Mutational analysis of a minibinder against a nuclear transport factor 2 family protein

A site that pairs an acidic β-strand with a partly nonpolar helix poses two chemical problems at once: polar groups need partners to replace the water they lose, and hydrophobic side chains need a complementary surface. The target, a nuclear transport factor 2 family protein from Actinomycetota, presented such a site to a 67-residue helical minibinder. All structures and outcomes here were computed, and the verdicts describe predicted interface quality without support from any experiment.

Target sequence: MTVAVAHELVELAHDVARAVSEHDVARLDELLAAEFTLQGAAGQLDRGAFVEAAAGPYEIDEFTYEEIDPEIYGNTAVLVSRYRQVARLDGRDLSHRMHVTDIWTRRDARWQLVRRHATIAGES

Starting binder sequence: MSEELLKRVRRLKLRFRGLFGELEKMIEEGKSKEEILEYIREARKMFKDYNPPATRELKEIQEELER

Folding the sequences together gives this model.
């Protein structure tokens, strides 16, 4: 693993959260793989449902990656993180600290997010 | 490199597999102290704002190696 590639993946993870907070669907379309799925506190979402939520109903007031650690295996990367947000989905409070595992794949020199699994973390 | 360093790195790998997995690999391959310190410095620089707990552990290891 090179530190530069690991750093690139950390920047991409922040880009996803930023794109959601800004409702930047165009950027999400660049970052998400066609087969993207998410399993988390709000249930299971496919790509279309996630993008639709990000387009408006999912409102992030602030976010922080308290820890993020990329593991790189060729063209596959696993990012394990502890992520905190102050947020809502359709008015429902999603302000939590979460343990997040992201699976990224690299195709045509571009990393795309394939899968996110998030669970609510315990307190410190 | 000491057995104690490797044990510490392996324990930290359980929590931070990317950063400490690479460090474990370097130690197991017999990389020099200087090579290991260069990795640590680069990793601390790149991750200081993204994984403070991991970079704090790297700082402590660096200080021990540098005396």
């Amino acid at each position: 693993m090179t530190v530069a590639v690991a750093h690139e993946l950390v920047e991409l993870a922040h880009d996803v959260a930023r794109a959601v907070s800004e409702h930047d669907v165009a950027r999400l379309d660049e970052l998400l793989a066609a087969e993207f799925t998410l399993q988390g506190a709000a249930g299971q979402l496919d790509r279309g449902a996630f993008v639709e939520a990000a387009a408006g109903p999912y409102e992030i007031d602030e976010f922080t990656y308290e820890e993020i650690d990329p593991e790189i295996y060729g063209n596959t990367a696993v990012l394990v993180s502890r992520y905190r947000q102050v947020a809502r989905l359709d008015g429902r409070d999603l302000s939590h600290r979460m343990h997040v595992t992201d699976i990224w794949t690299r195709r045509d020199a571009r990393w795309q997010l394939v899968r996110r699994h998030a669970t609510i973390a315990g307190e410190s | 490199m000491s057995e104690e360093l490797l044990k510490r790195v392996r324990r930290l790998k359980l929590r931070f597999r990317g950063l400490f997995g690479e460090l474990e690999k370097m130690i197991e391959e017999g990389k020099s102290k200087e090579e290991i310190l260069e990795y640590i410095r680069e990793a601390r620089k790149m991750f200081k704002d993204y994984n403070p707990p991991a970079t704090r552990e790297l700082k402590e290891i660096q200080e021990e190696l540098e005396r």

In the starting model, binder residues 15–19 met the target strand around Glu67 and Asp69, while the binder's third helix lay against the target helix bearing Val3, His7 and Val10. The binder loop containing Tyr50 and Asn51 reached both elements. Each candidate carried mutations in the binder and was compared with the reference, meaning the best design up to that point. Mutations were carried forward only when a candidate outperformed it.

(1) R15A underperformed the starting design in silico. Arg15, in the binder's first helix, had formed a salt bridge with target Glu67, and with alanine the binder could not be placed reliably. A long, positive side chain probably helped to position it on the acidic strand.

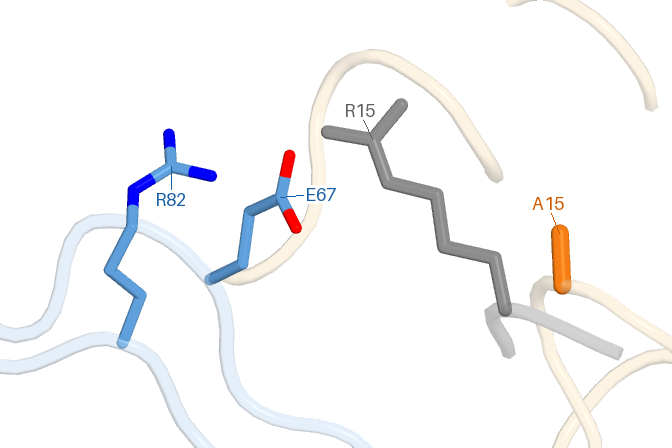
R15A beside target Glu67 and Arg82, with the old side chain in gray, the new one in orange and target residues in blue. In every panel, a dashed line is a polar contact in that particular model; the description keeps to bonds found in a majority of the models.

(2) Y50I gave a candidate that underperformed in silico. The binder's loop tyrosine had rested against target His7, Val10 and His14, hydrogen-bonded to Glu11 and paired its backbone with that of Ile68. Isoleucine, which has neither ring nor hydroxyl, yielded no dependable model of the complex.

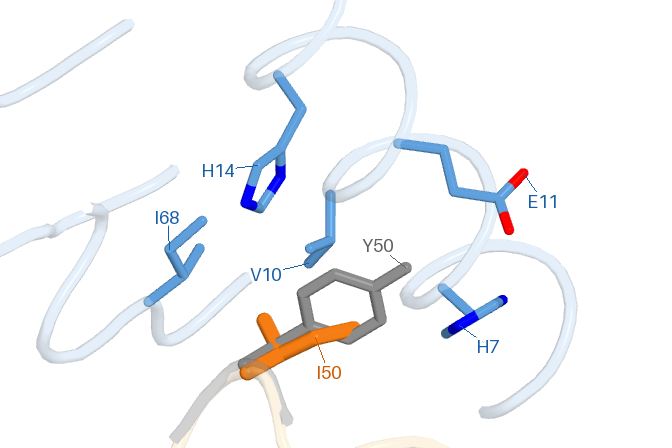
Y50I with target His7, Val10, Glu11, His14 and Ile68.

(3) With Y50T, the binder outperformed the starting design in silico and became the reference. Threonine gave up target His7, Glu11 and His14, but touched Val10 and Ile68 and made backbone hydrogen bonds to both Glu67 and Ile68. Elsewhere, binder Tyr39 reached target Met1, and binder Phe47 lost target Val3. Since isoleucine is also β-branched, threonine's smaller size or polarity may have been what let the loop settle against the strand.

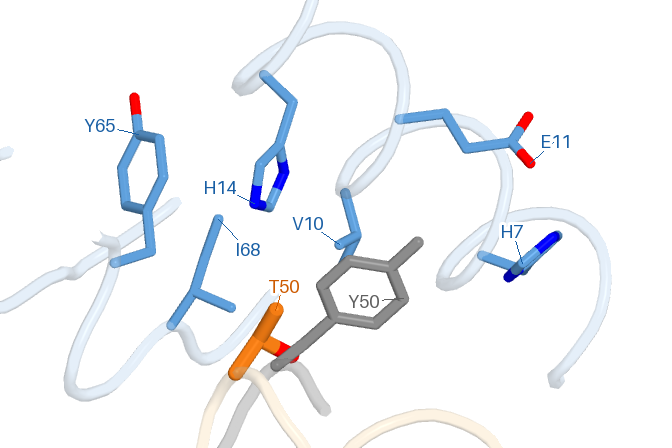
Y50T among target His7, Val10, Glu11, His14, Tyr65 and Ile68.

(4) The T50F candidate underperformed in silico. The ring recovered contact with target His7 and His14, but the backbone bond to Glu67 disappeared, as did the contact between binder Tyr39 and target Met1. Pairing with the strand appeared to matter more here than covering the helix.

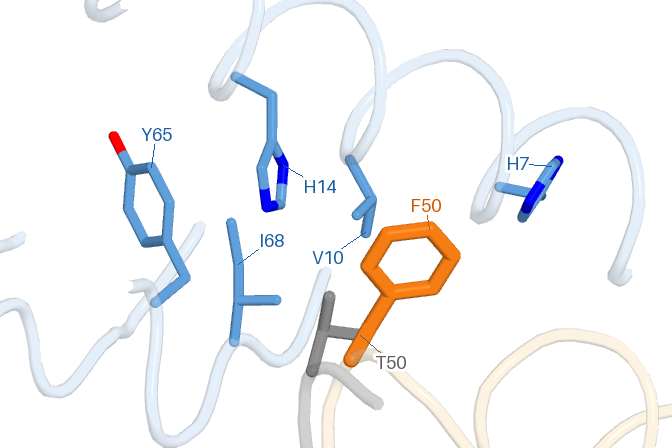
T50F with target His7, Val10, His14, Tyr65 and Ile68.

(5) P53D roughly matched the reference in silico and was not retained. Pro53, in the binder's fourth helix, had leaned on target Glu67, whereas aspartate set a like charge beside it. Binder Arg15 also came near target Arg82, and binder Tyr39 left target Met1. The contacts did not explain why these seemingly unfavorable changes were tolerated.

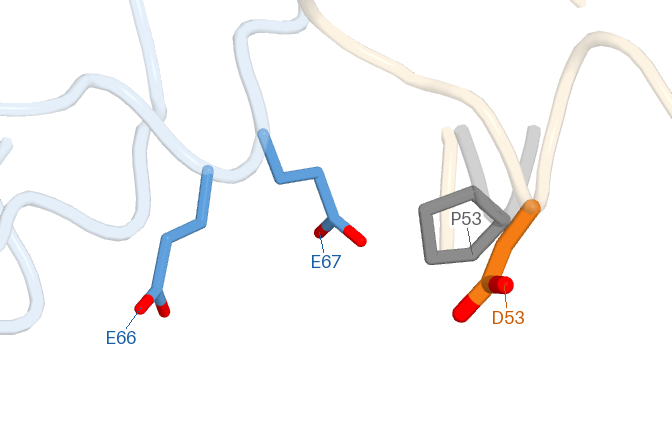
P53D beside target Glu66 and Glu67.

(6) N51L underperformed by a wide margin in silico. Asn51, in the binder loop, had contacted target Glu67 and hydrogen-bonded to the Ile68 backbone. Leucine is similar in size, but its side chain cannot form that bond, which may explain why the binder's placement became uncertain.

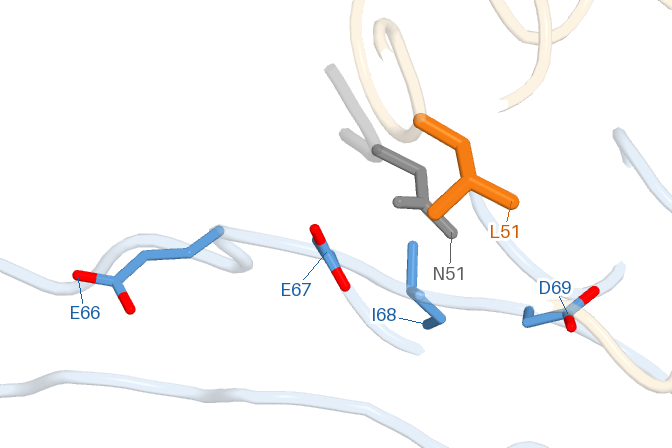
N51L along target residues Glu66 to Asp69.

(7) The double mutation T50R+N51I greatly underperformed in silico. The two original loop residues had supplied hydrogen bonds to the backbone of target Glu67 and Ile68, and no trustworthy arrangement emerged once they were replaced. Loss of the Asn51 amide was a plausible cause, given N51L, but arginine's contribution could not be separated.

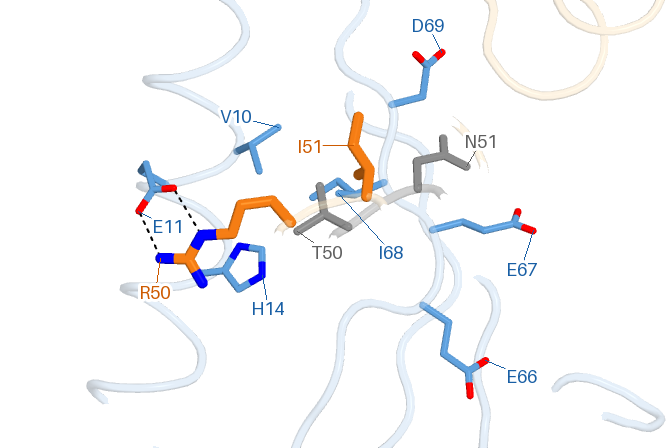
T50R+N51I with target Val10, Glu11, His14 and Glu66 to Asp69.

(8) In silico, L19N+E22V underperformed the reference severely. In the binder's second helix, Leu19 had bonded through its backbone to target Asp69, while Glu22 had touched target Met1 and hydrogen-bonded to its backbone. The new complex was too uncertain to interpret, and neither mutation could be blamed alone.

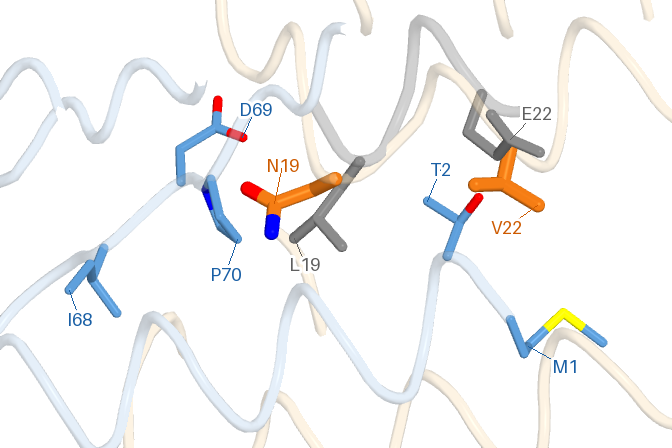
L19N+E22V with target Met1, Thr2, Ile68, Asp69 and Pro70.

(9) M46T outperformed the reference in silico and was carried forward. In the binder's third helix, threonine lay against target Val3 and His7, just as methionine had. A less flexible side chain may have been cheaper to hold in place, although the contacts themselves offered no explanation.

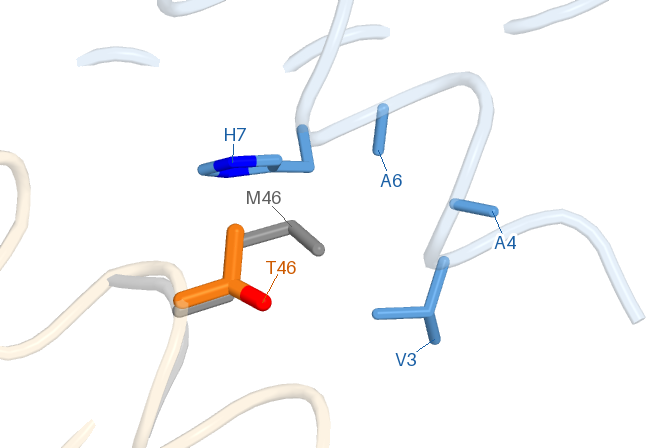
M46T facing target Val3, Ala4, Ala6 and His7.

(10) The candidate bearing L19I outperformed in silico and became the reference. Ile19 kept the backbone hydrogen bond to target Asp69, while binder Phe47 lost touch with target Ala6. With no new contact to account for the gain, one possibility was that β-branching better supported this part of the second helix.

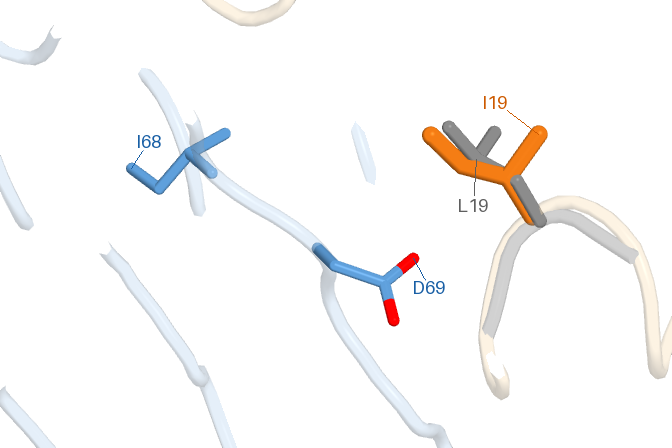
L19I near target Ile68 and Asp69.

(11) F16Y performed about level with the reference in silico, so phenylalanine stayed. Both rings, in the loop before the binder's second helix, lay over target Glu67 and Asp69. Tyrosine added a hydrogen bond to Glu67, perhaps worth little more than the bonds to water it replaced.

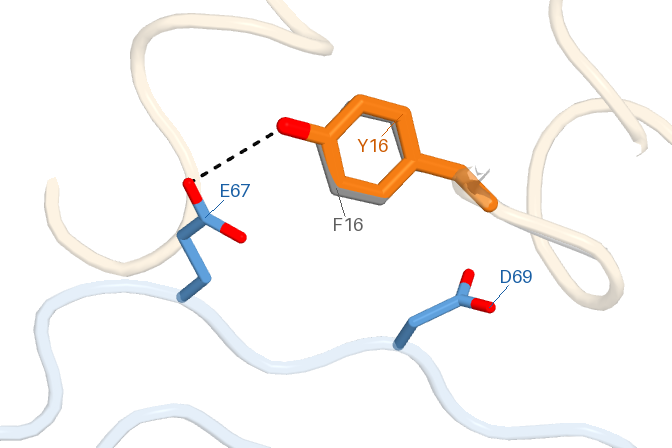
F16Y beside target Glu67 and Asp69.

(12) R17G caused the binder to underperform heavily in silico. Glycine preserved the backbone bond to target Asp69 but lacked arginine's contact with Glu71, and binder Phe16 also lost Asp69. Removing a positive charge near the acidic strand and loosening the start of the second helix could both have contributed.

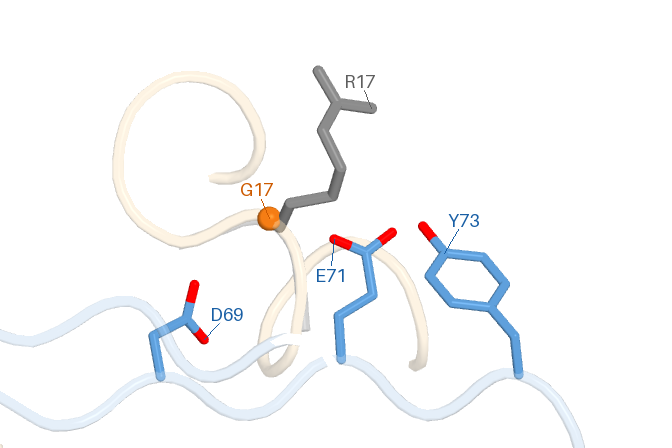
R17G with target Asp69, Glu71 and Tyr73.

(13) With G18L, the candidate underperformed sharply in silico. Binder Gly18 had formed a backbone hydrogen bond to target Asp69, and the leucine variant had no well-defined position on the target. So close an approach by the second helix probably left little room for a bulky side chain.

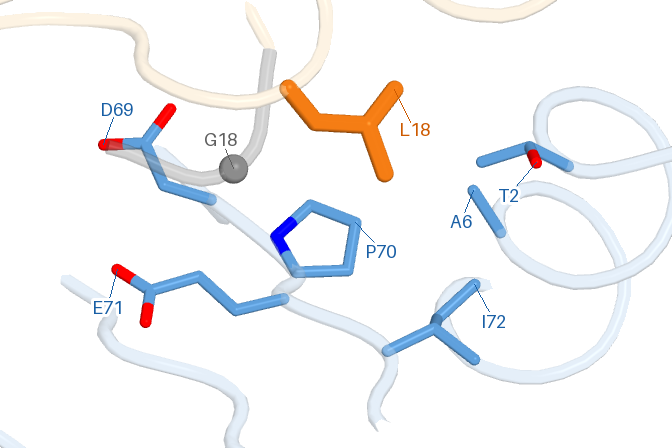
G18L with target Thr2, Ala6 and Asp69 to Ile72.

(14) I19M underperformed the reference in silico. Methionine retained the backbone bond to target Asp69 and also pressed against that residue, while binder Thr46 and Phe47 picked up target Val3 and Ala6, respectively. These added contacts did not explain the decline, which was consistent with a preference for β-branching at binder position 19.

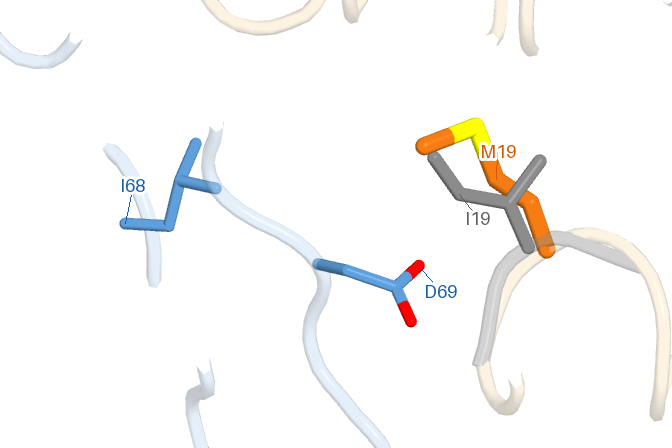
I19M near target Ile68 and Asp69.

(15) Together, T46L+F47Y outperformed in silico, and both were kept. In the binder's third helix, Thr46 had by then touched only target His7, whereas leucine spanned Ala6, His7 and Val10. The neighboring ring exchanged target Val10 for Ile68 and stayed on Pro70. Binder Ile19 gained packing against target Asp69, and binder Thr50 lost its packing against target Ile68. Fuller coverage of the nonpolar patch was a plausible reason, but neither mutation was tested alone.

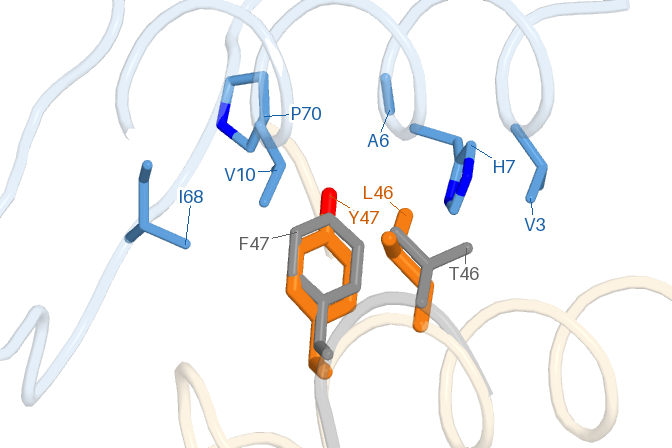
T46L+F47Y with target Val3, Ala6, His7, Val10, Ile68 and Pro70.

(16) The reversion I19L underperformed in silico. Leucine maintained the backbone hydrogen bond to target Asp69 but lost isoleucine's packing against it. Because methionine had made such a contact without benefit, side-chain shape seemed a likelier explanation than that contact alone.

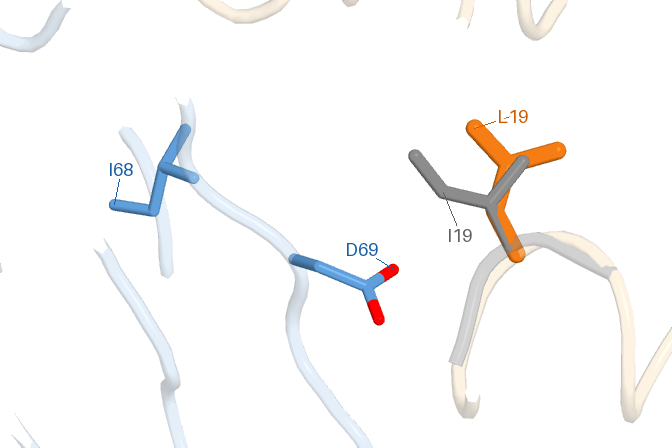
I19L near target Ile68 and Asp69.

The best design overall was candidate 15, which differed from the start by L19I+M46L+F47Y+Y50T. It far outperformed the starting binder in silico, and its interface was predicted with confidence.

Final binder sequence: MSEELLKRVRRLKLRFRGIFGELEKMIEEGKSKEEILEYIREARKLYKDTNPPATRELKEIQEELER

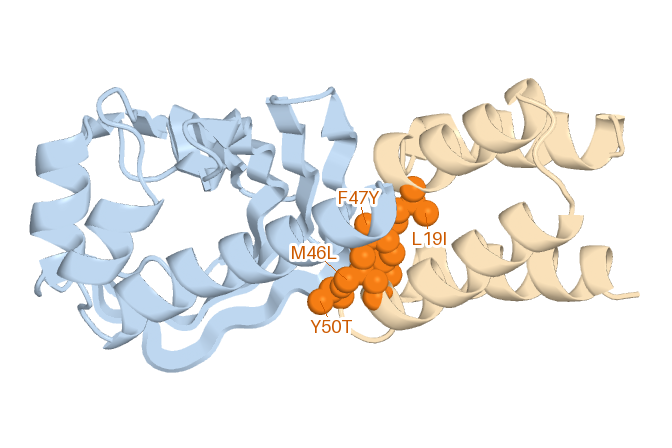
The whole final complex, with the target in pale blue, the binder in pale orange and side chains that differ from the start as orange spheres.

Overall, the predictions favored a binder that hydrogen-bonded to the target strand at two points: the backbone of binder residues 17–19 to Asp69, and binder Thr50 and Asn51 to the Glu67–Ile68 backbone. Within the binder, they preferred arginine at positions 15 and 17 opposite the target's glutamates, glycine at 18, isoleucine at 19, a small polar threonine at 50 and the asparagine amide at 51. Leucine at 46 and tyrosine at 47 were favored as a pair over the nonpolar surface between the target's helix and strand, while tyrosine at 16 and aspartate at 53 were tolerated without gain. The predictions weighed against trimming either arginine, adding bulk at 18, using leucine or methionine at 19, and placing aromatic or purely hydrophobic side chains at 50 or an aliphatic one at 51.